Editing a nanobody against an OB-fold protein

The target was an OB-fold nucleic acid binding domain-containing protein from Synergistales.

Target sequence: MNVLENAVAVAGRLHLVHGETIGENRMGRYFRFSVRQDTPWKDGSTRHDFLLARAYRPEVQNLLRELKEGTSIRVSGEIRSSVGSGEMYILADEVDILV

Starting nanobody, numbered sequentially along the chain: EVQLVESGGGLVQPGGSLRLSCAASDYTFSFSMLGWYRQAPGKGREFVAAIFSDSDTDYADSVKGRFTISRDNSKNTVYLQMNSLRAEDTAVYYCAAFDVWGGGKTYWGQGTQVTVSS

This is the structural model for those sequences.
Amino acid sequence: MNVLENAVAVAGRLHLVHGETIGENRMGRYFRFSVRQDTPWKDGSTRHDFLLARAYRPEVQNLLRELKEGTSIRVSGEIRSSVGSGEMYILADEVDILV
Amino acid sequence: EVQLVESGGGLVQPGGSLRLSCAASDYTFSFSMLGWYRQAPGKGREFVAAIFSDSDTDYADSVKGRFTISRDNSKNTVYLQMNSLRAEDTAVYYCAAFDVWGGGKTYWGQGTQVTVSS
């Protein structure tokens, strides 16, 4: 039985970093982005979330480089934290463009 | 550090209009969300309107069709055009800026009073 389980999938609007989109650490170079989700609540309000993400796989980075701010996407992967800051982010295994 | 300064508040009759402005010291397209919130005496701060980096907008149900959020990047300013004002719109209005890339902190202005009365 798998002792560790870590899987996530989110869909929303691509929100890009202004400026430094490329970072680097021991795992290599990565593309920084986020997914904006606008979630209607039962009380008629809307919740706005910005879910941080990183892509290390070259194929995913190449795709993200071609996309515009606000593009509808689906991101699947796992949740990780940055050792330095403790910041949580989605480690993107796949990114799909949605119509 | 980002500083936000609201202006344009005042006293207005029901059915009237006001335009609020929020000037920022250091923001452009780098923000994730810019918005307006309001707080009436004895109540919590409530969401009014937001504009996102792709220029998409969102509004609280209570103001849809009456209020319009917009921005002018050449002046580092966000606006709230408030039409068909009602007594229940009376509140202190706060400008807010949120940048997910800046540690997820929300910056708030000092607020501007809007009073709608007969």

All structures and binding outcomes here were computed from a model of the interface, not measured.

Carrying F52Y, the binder was predicted to bind far worse than the parent sequence, meaning the best design so far, here the starting nanobody. F52, in the binder's CDR2 loop, had rested against target R36, H48 and F50. Tyrosine adds only a hydroxyl, yet the edited binder could not be placed reliably on the target. The ring's tip may have had no room for that group, or no partner for it.

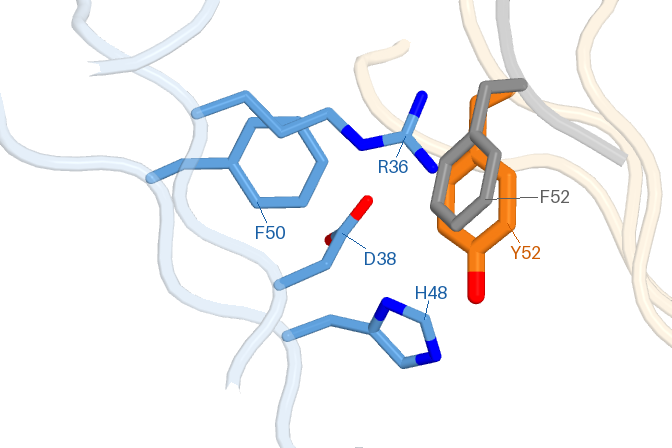
F52Y beside target R36, D38, H48 and F50, with the old side chain gray, the new one orange and target residues blue. The close-ups each come from a single predicted structure, whose polar contacts are dashed; some don't hold up in repeat predictions, and the text doesn't count them.

Following D58S+W101G, the target was expected to be bound far more weakly. Binder D58 in CDR2 had hydrogen-bonded to target H48, while W101 in CDR3 had covered target H15, V17, R32, F33, S34 and L52. No dependable complex emerged. Glycine would leave that broad patch bare and serine might fall short of H48, but the two effects could not be separated.

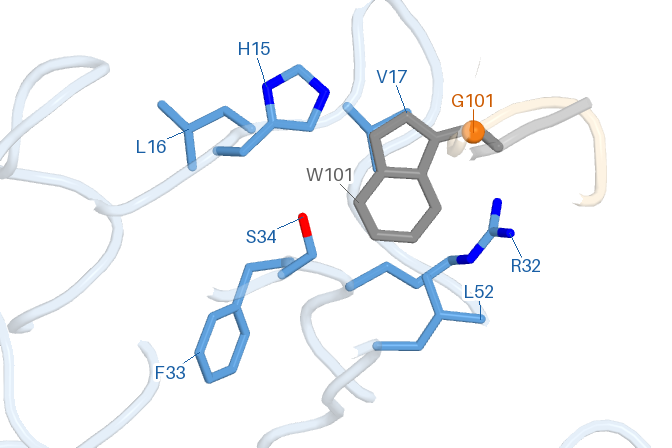
W101G laid onto the parent's pose, among target H15, V17, R32, F33, S34 and L52.

Introducing S32F into the binder sharply lowered its predicted affinity. S32, in CDR1, had sat against target H15 and F50 and made a hydrogen bond to the histidine. Phenylalanine cannot make that bond and needs much more space, either of which could explain why the model found no convincing fit.

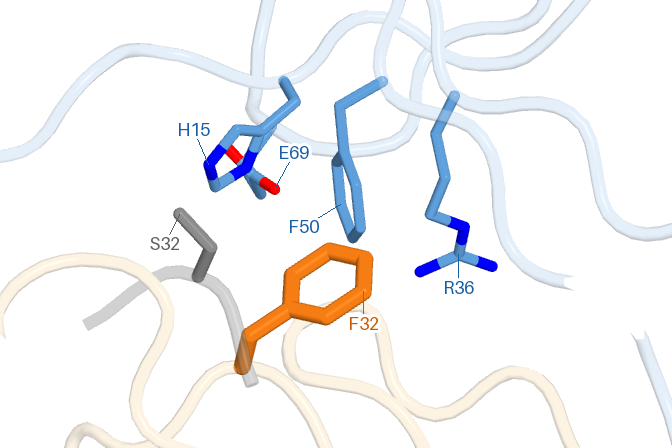
S32F near target H15, R36, F50 and E69.

With M33Q+F52S, the binder was modelled as binding far worse than the parent sequence, and its position became uncertain. Binder M33 in CDR1 and F52 had both leaned on target H48 and F50, with F52 also reaching R36. Exchanging the pair for polar residues probably removed the nonpolar cover from those target rings.

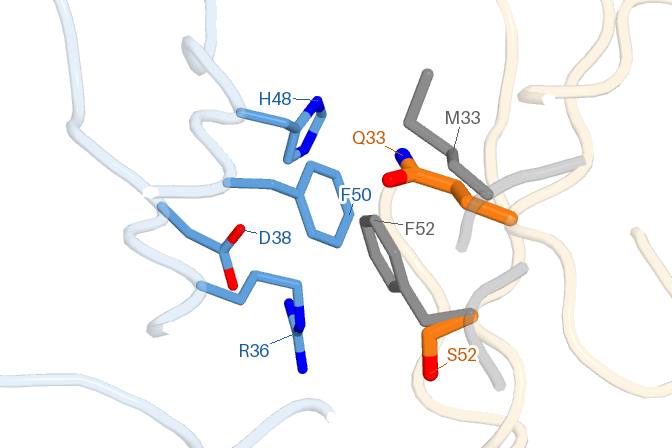
M33Q+F52S superimposed on the parent's pose, with target R36, D38, H48 and F50.

After F52W, predicted binding to the target was far weaker, with no trustworthy arrangement of the two proteins. Tryptophan kept binder position 52 aromatic, but its double ring may have been too large for the space by target R36, H48 and F50. Together with the tyrosine result, this suggested that the site depended on the shape of phenylalanine as well as its aromatic character.

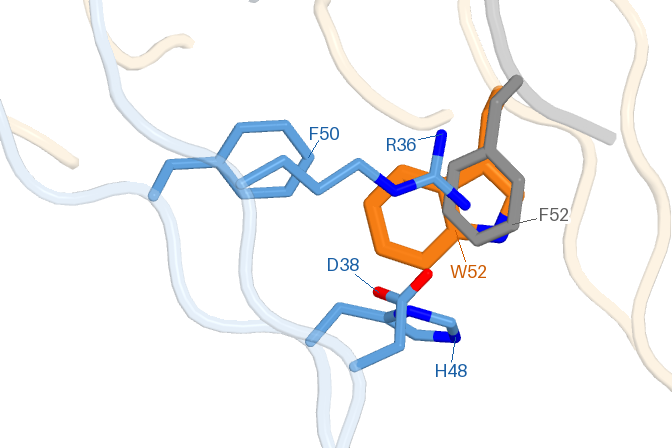
F52W next to target R36, D38, H48 and F50.

Putting S32Y+W101Y into the binder greatly reduced its computed affinity and left the binding geometry unresolved. Tyrosine at binder position 32 replaced the small hydrogen-bonding partner of target H15, and at 101 it put a smaller, hydroxyl-tipped ring where tryptophan had met target V17 and L52. Given S32F, crowding at position 32 could have been enough, so the design said little about W101Y itself.

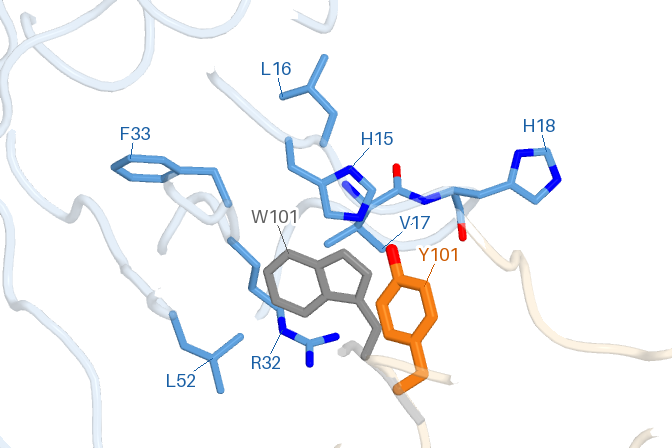
W101Y overlaid on the parent's pose, near target H15, V17, R32, F33 and L52.

Carrying M33F, the binder was expected to bind worse than the parent sequence, though the drop was smaller than the earlier ones. The flexible methionine had lain against target H48 and F50. A rigid ring is also nonpolar but may have adapted less well to that surface, although no reliable structure was available to confirm this.

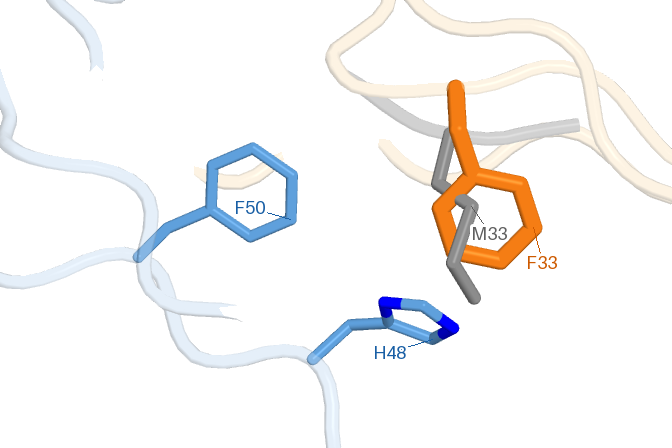
M33F beside target H48 and F50.

Following F52L+S53G, the target was predicted to be held far more weakly, in no well-defined orientation. Leucine removed the binder's flat ring from target R36, H48 and F50. Glycine removed the neighbouring serine side chain, at a position that had hydrogen-bonded to target H15 and E69, and may also have loosened CDR2. Either edit could have caused the loss.

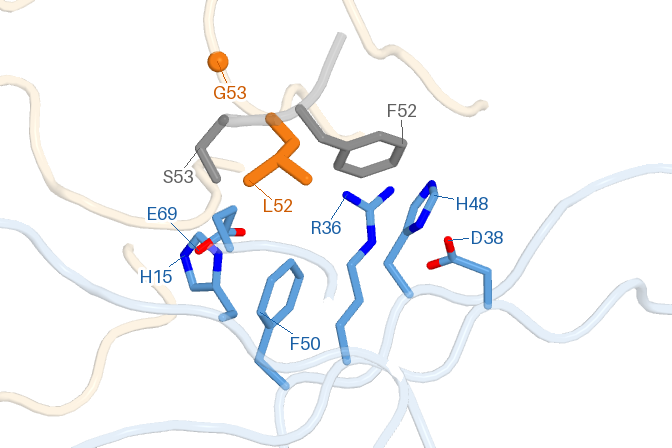
F52L+S53G with target H15, R36, H48, F50 and E69.

Introducing W101F raised the binder's predicted affinity, and this design became the parent sequence. Like tryptophan, phenylalanine lay against target H15, V17, F33, S34 and L52, but it gained contact with L16 and no longer rested on R32. The compact, wholly nonpolar ring may have settled more snugly among the target's leucines and valine. Because the edit came alone, the gain could be assigned to it.

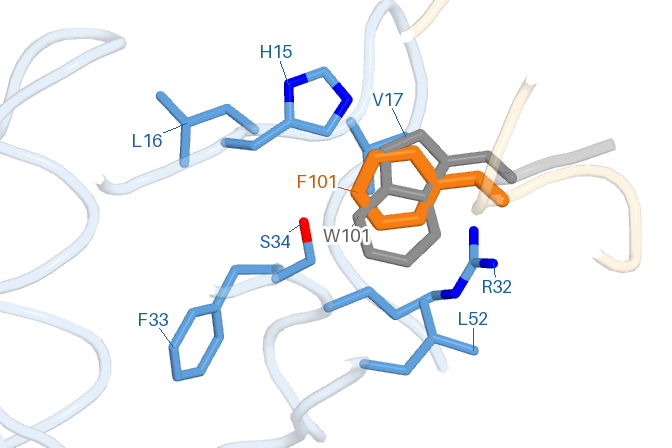
W101F among target H15, L16, V17, R32, F33, S34 and L52.

With F29E+S53K added, the binder was computed to bind better than the parent sequence, and both edits were carried forward. In CDR1, F29 had made no lasting contact, whereas E29 touched target H18. In CDR2, K53 gave up serine's hydrogen bonds to target H15 and E69, but lay along both residues and hydrogen-bonded to the backbone of target L16. Lysine's length probably allowed that reach, and its positive charge may have suited the acidic E69. The share owed to each edit was unknown.

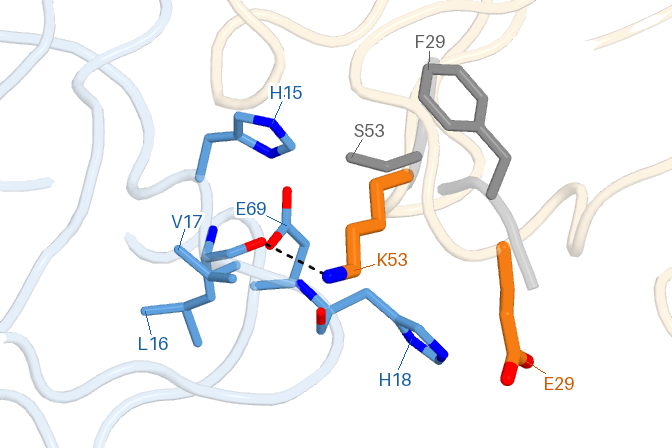
F29E+S53K near target H15, L16, V17, H18 and E69.

After Y27T+S30R, the target was predicted to be bound more tightly, so the parent sequence took on both CDR1 edits. Binder Y27 had only grazed target H18, while T27 made firmer contact with it. R30 rested on the same histidine, as S30 had. The loop may have fitted more closely around H18, but these modest contact changes did not fully explain the gain or show which edit supplied it.

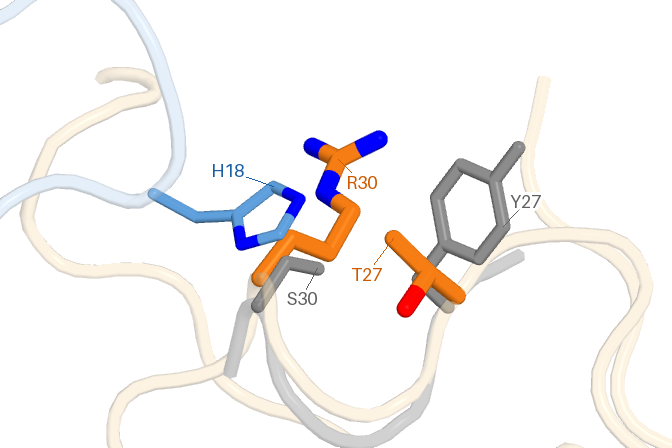
Y27T+S30R beside target H18.

Bringing F98I+F101D into the binder steeply lowered its expected affinity, and the model could not settle on a complex. In CDR3, F98 had contacted target F50. F101 had occupied the patch around target L16, V17 and L52, and by now also made a backbone hydrogen bond with target R32. Burying a charged aspartate on that largely nonpolar patch would be costly, and isoleucine may have matched F50 less well than a ring did.

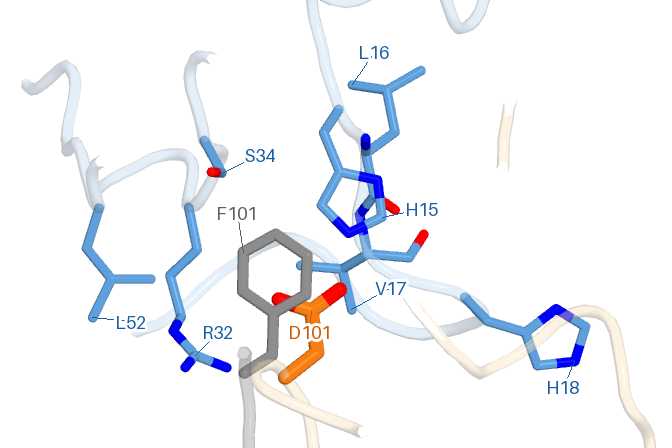
F101D laid onto the parent's pose, with target H15, L16, V17, R32 and L52.

Carrying V100T+F101L, the binder was predicted to bind far worse than the parent sequence, with no credible placement. Binder V100 had sat on target F50 and L52, where threonine would present a hydroxyl in place of a methyl group. Leucine kept position 101 nonpolar but lacked the broad face of a ring. Even these conservative edits, taken together, appeared to spoil the fit of CDR3.

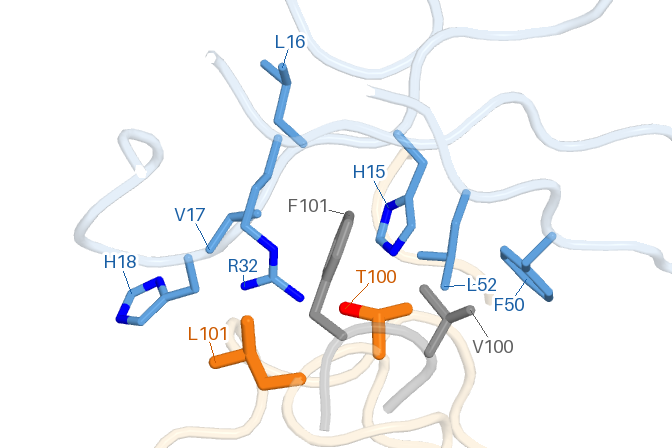
V100T+F101L superimposed on the parent's pose, near target H15, L16, V17, F50 and L52.

Following F98Y+G102S, the target was expected to be bound about as well as by the parent sequence, which was kept unchanged. Binder Y98 met target F50 as phenylalanine had, and position 102 made no persistent contact as either glycine or serine. Unlike position 52, position 98 seemed to have room for an added hydroxyl, though the design gained nothing.

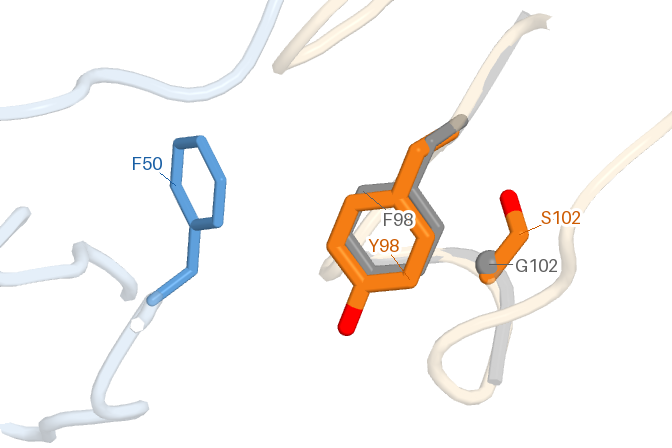
F98Y+G102S with target F50.

Introducing S32A+D58R cut the binder's predicted affinity severely and left its placement in doubt. Alanine kept position 32 small but lacked the hydroxyl for bonding to target H15. At position 58, a long, positive side chain replaced the short, acidic partner of target H48. The result was consistent with a role for these hydrogen bonds to histidines, without establishing either one separately.

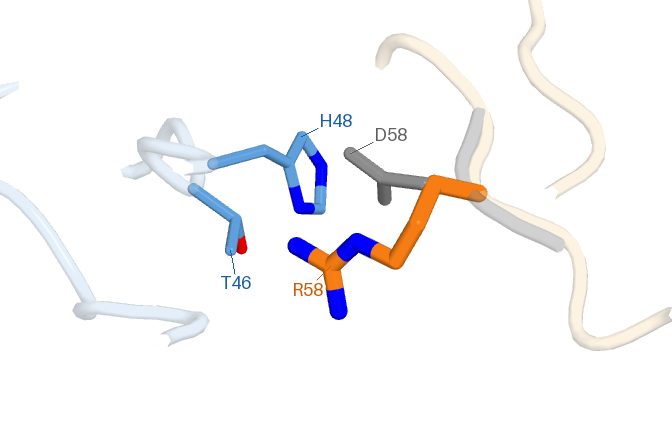
D58R overlaid on the parent's pose, beside target T46 and H48.

Bearing S32I+M33K, the binder was modelled as binding far worse than the parent sequence, without a reliable bound structure. Isoleucine put branched, nonpolar bulk where binder S32 had hydrogen-bonded to target H15. Binder M33 only brushed target F50 by this stage, so little direct contact was at stake there, but a lysine charge near that ring may have carried its own cost.

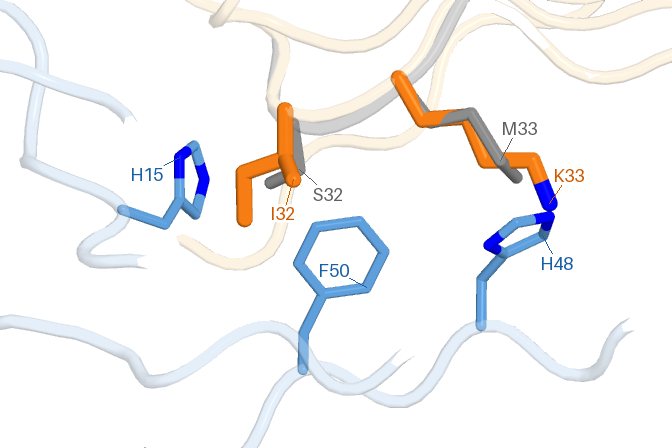
S32I+M33K laid onto the parent's pose, with target H15, H48 and F50.

After F52L+D56K, computed binding to the target was far weaker, and the binder moved to a different pose. Binder F52 had contacted target R36, H48 and F50, and D56 had formed a salt bridge with R36, but neither replacement kept a steady hold. Binder E29 also lost target H18, and binder D54 lost its salt bridge to target R13. Although D56 had lain near the like-charged target D38, any relief from reversing its charge was apparently outweighed by the loss of the ring, the salt bridge or both.

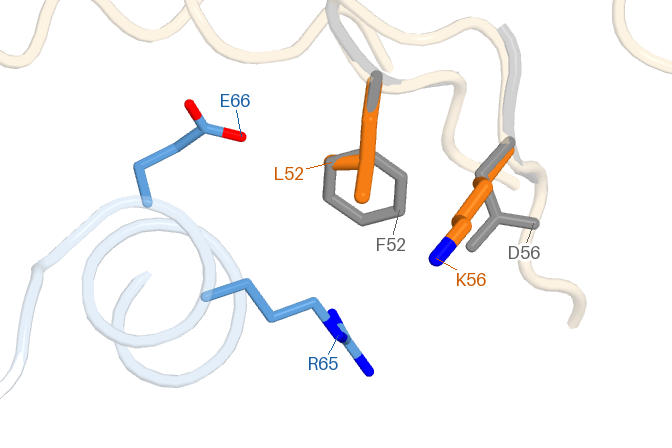
F52L+D56K with the old binder laid onto the new pose, showing target R65 and E66.

Putting K53S+F101W into the binder, which restored two starting residues, greatly lowered its predicted affinity. Binder S53 regained hydrogen bonds to target H15 and E69, and W101 hydrogen-bonded to H15 and rested on R32 again. Both positions, however, lost contact with target L16. This agreed with the earlier gain from W101F alone, and suggested that the fit around L16 mattered more than the added hydrogen bonds.

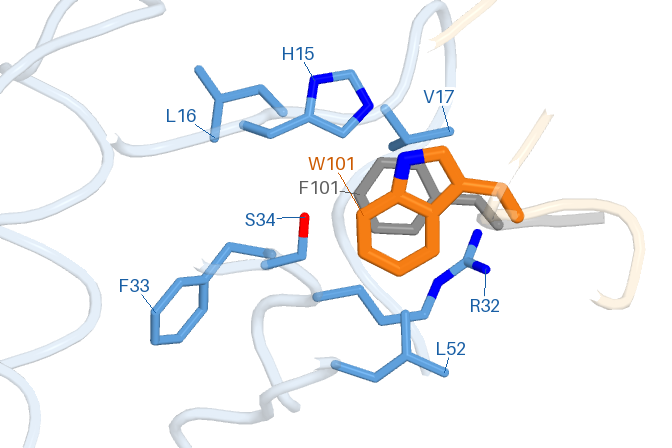
F101W among target H15, L16, V17, R32, F33, S34 and L52.

The best design overall carried Y27T+F29E+S30R+S53K+W101F. It was predicted to bind far better than the starting nanobody, with moderate confidence in the modelled interface.

Final sequence: EVQLVESGGGLVQPGGSLRLSCAASDTTERFSMLGWYRQAPGKGREFVAAIFKDSDTDYADSVKGRFTISRDNSKNTVYLQMNSLRAEDTAVYYCAAFDVFGGGKTYWGQGTQVTVSS

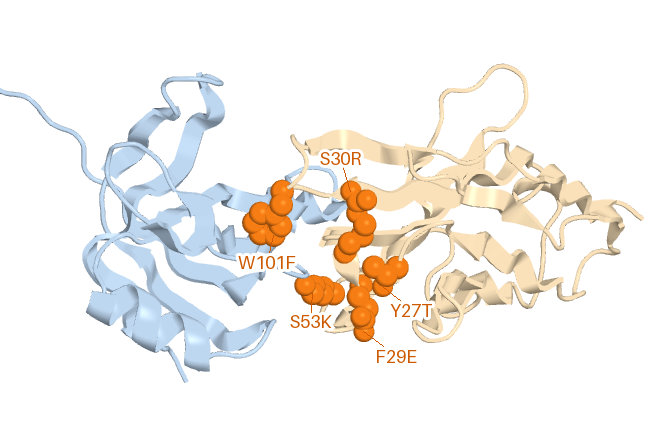
The whole final complex, with the target pale blue, the binder pale orange and side chains that differ from the start as orange spheres.

For this target, the predictions favored a binder built around phenylalanines at 52 and 101. F52 fitted against target R36, H48 and F50, where both larger aromatics did far worse. F101 outperformed tryptophan on the patch around target H15, L16, V17 and L52. Nearby, binder V100 and a ring at 98, either phenylalanine or tyrosine, covered target F50, and methionine was preferred to phenylalanine at binder position 33.

Around that core, the favored binder was polar. It kept the small S32 bonded to target H15, D54 paired with target R13 and R36, D56 paired with R36, and D58 bonded to target H48. It added K53 reaching the backbone of target L16, and T27, E29 and R30 around target H18. Most of these polar choices were tested only in pairs, and D54 was never edited. The predictions argued against bulk at binder position 32 and any of the tested replacements for F52, and, less directly, against losing the ring at 101 or placing positive charge at 33, 56 or 58.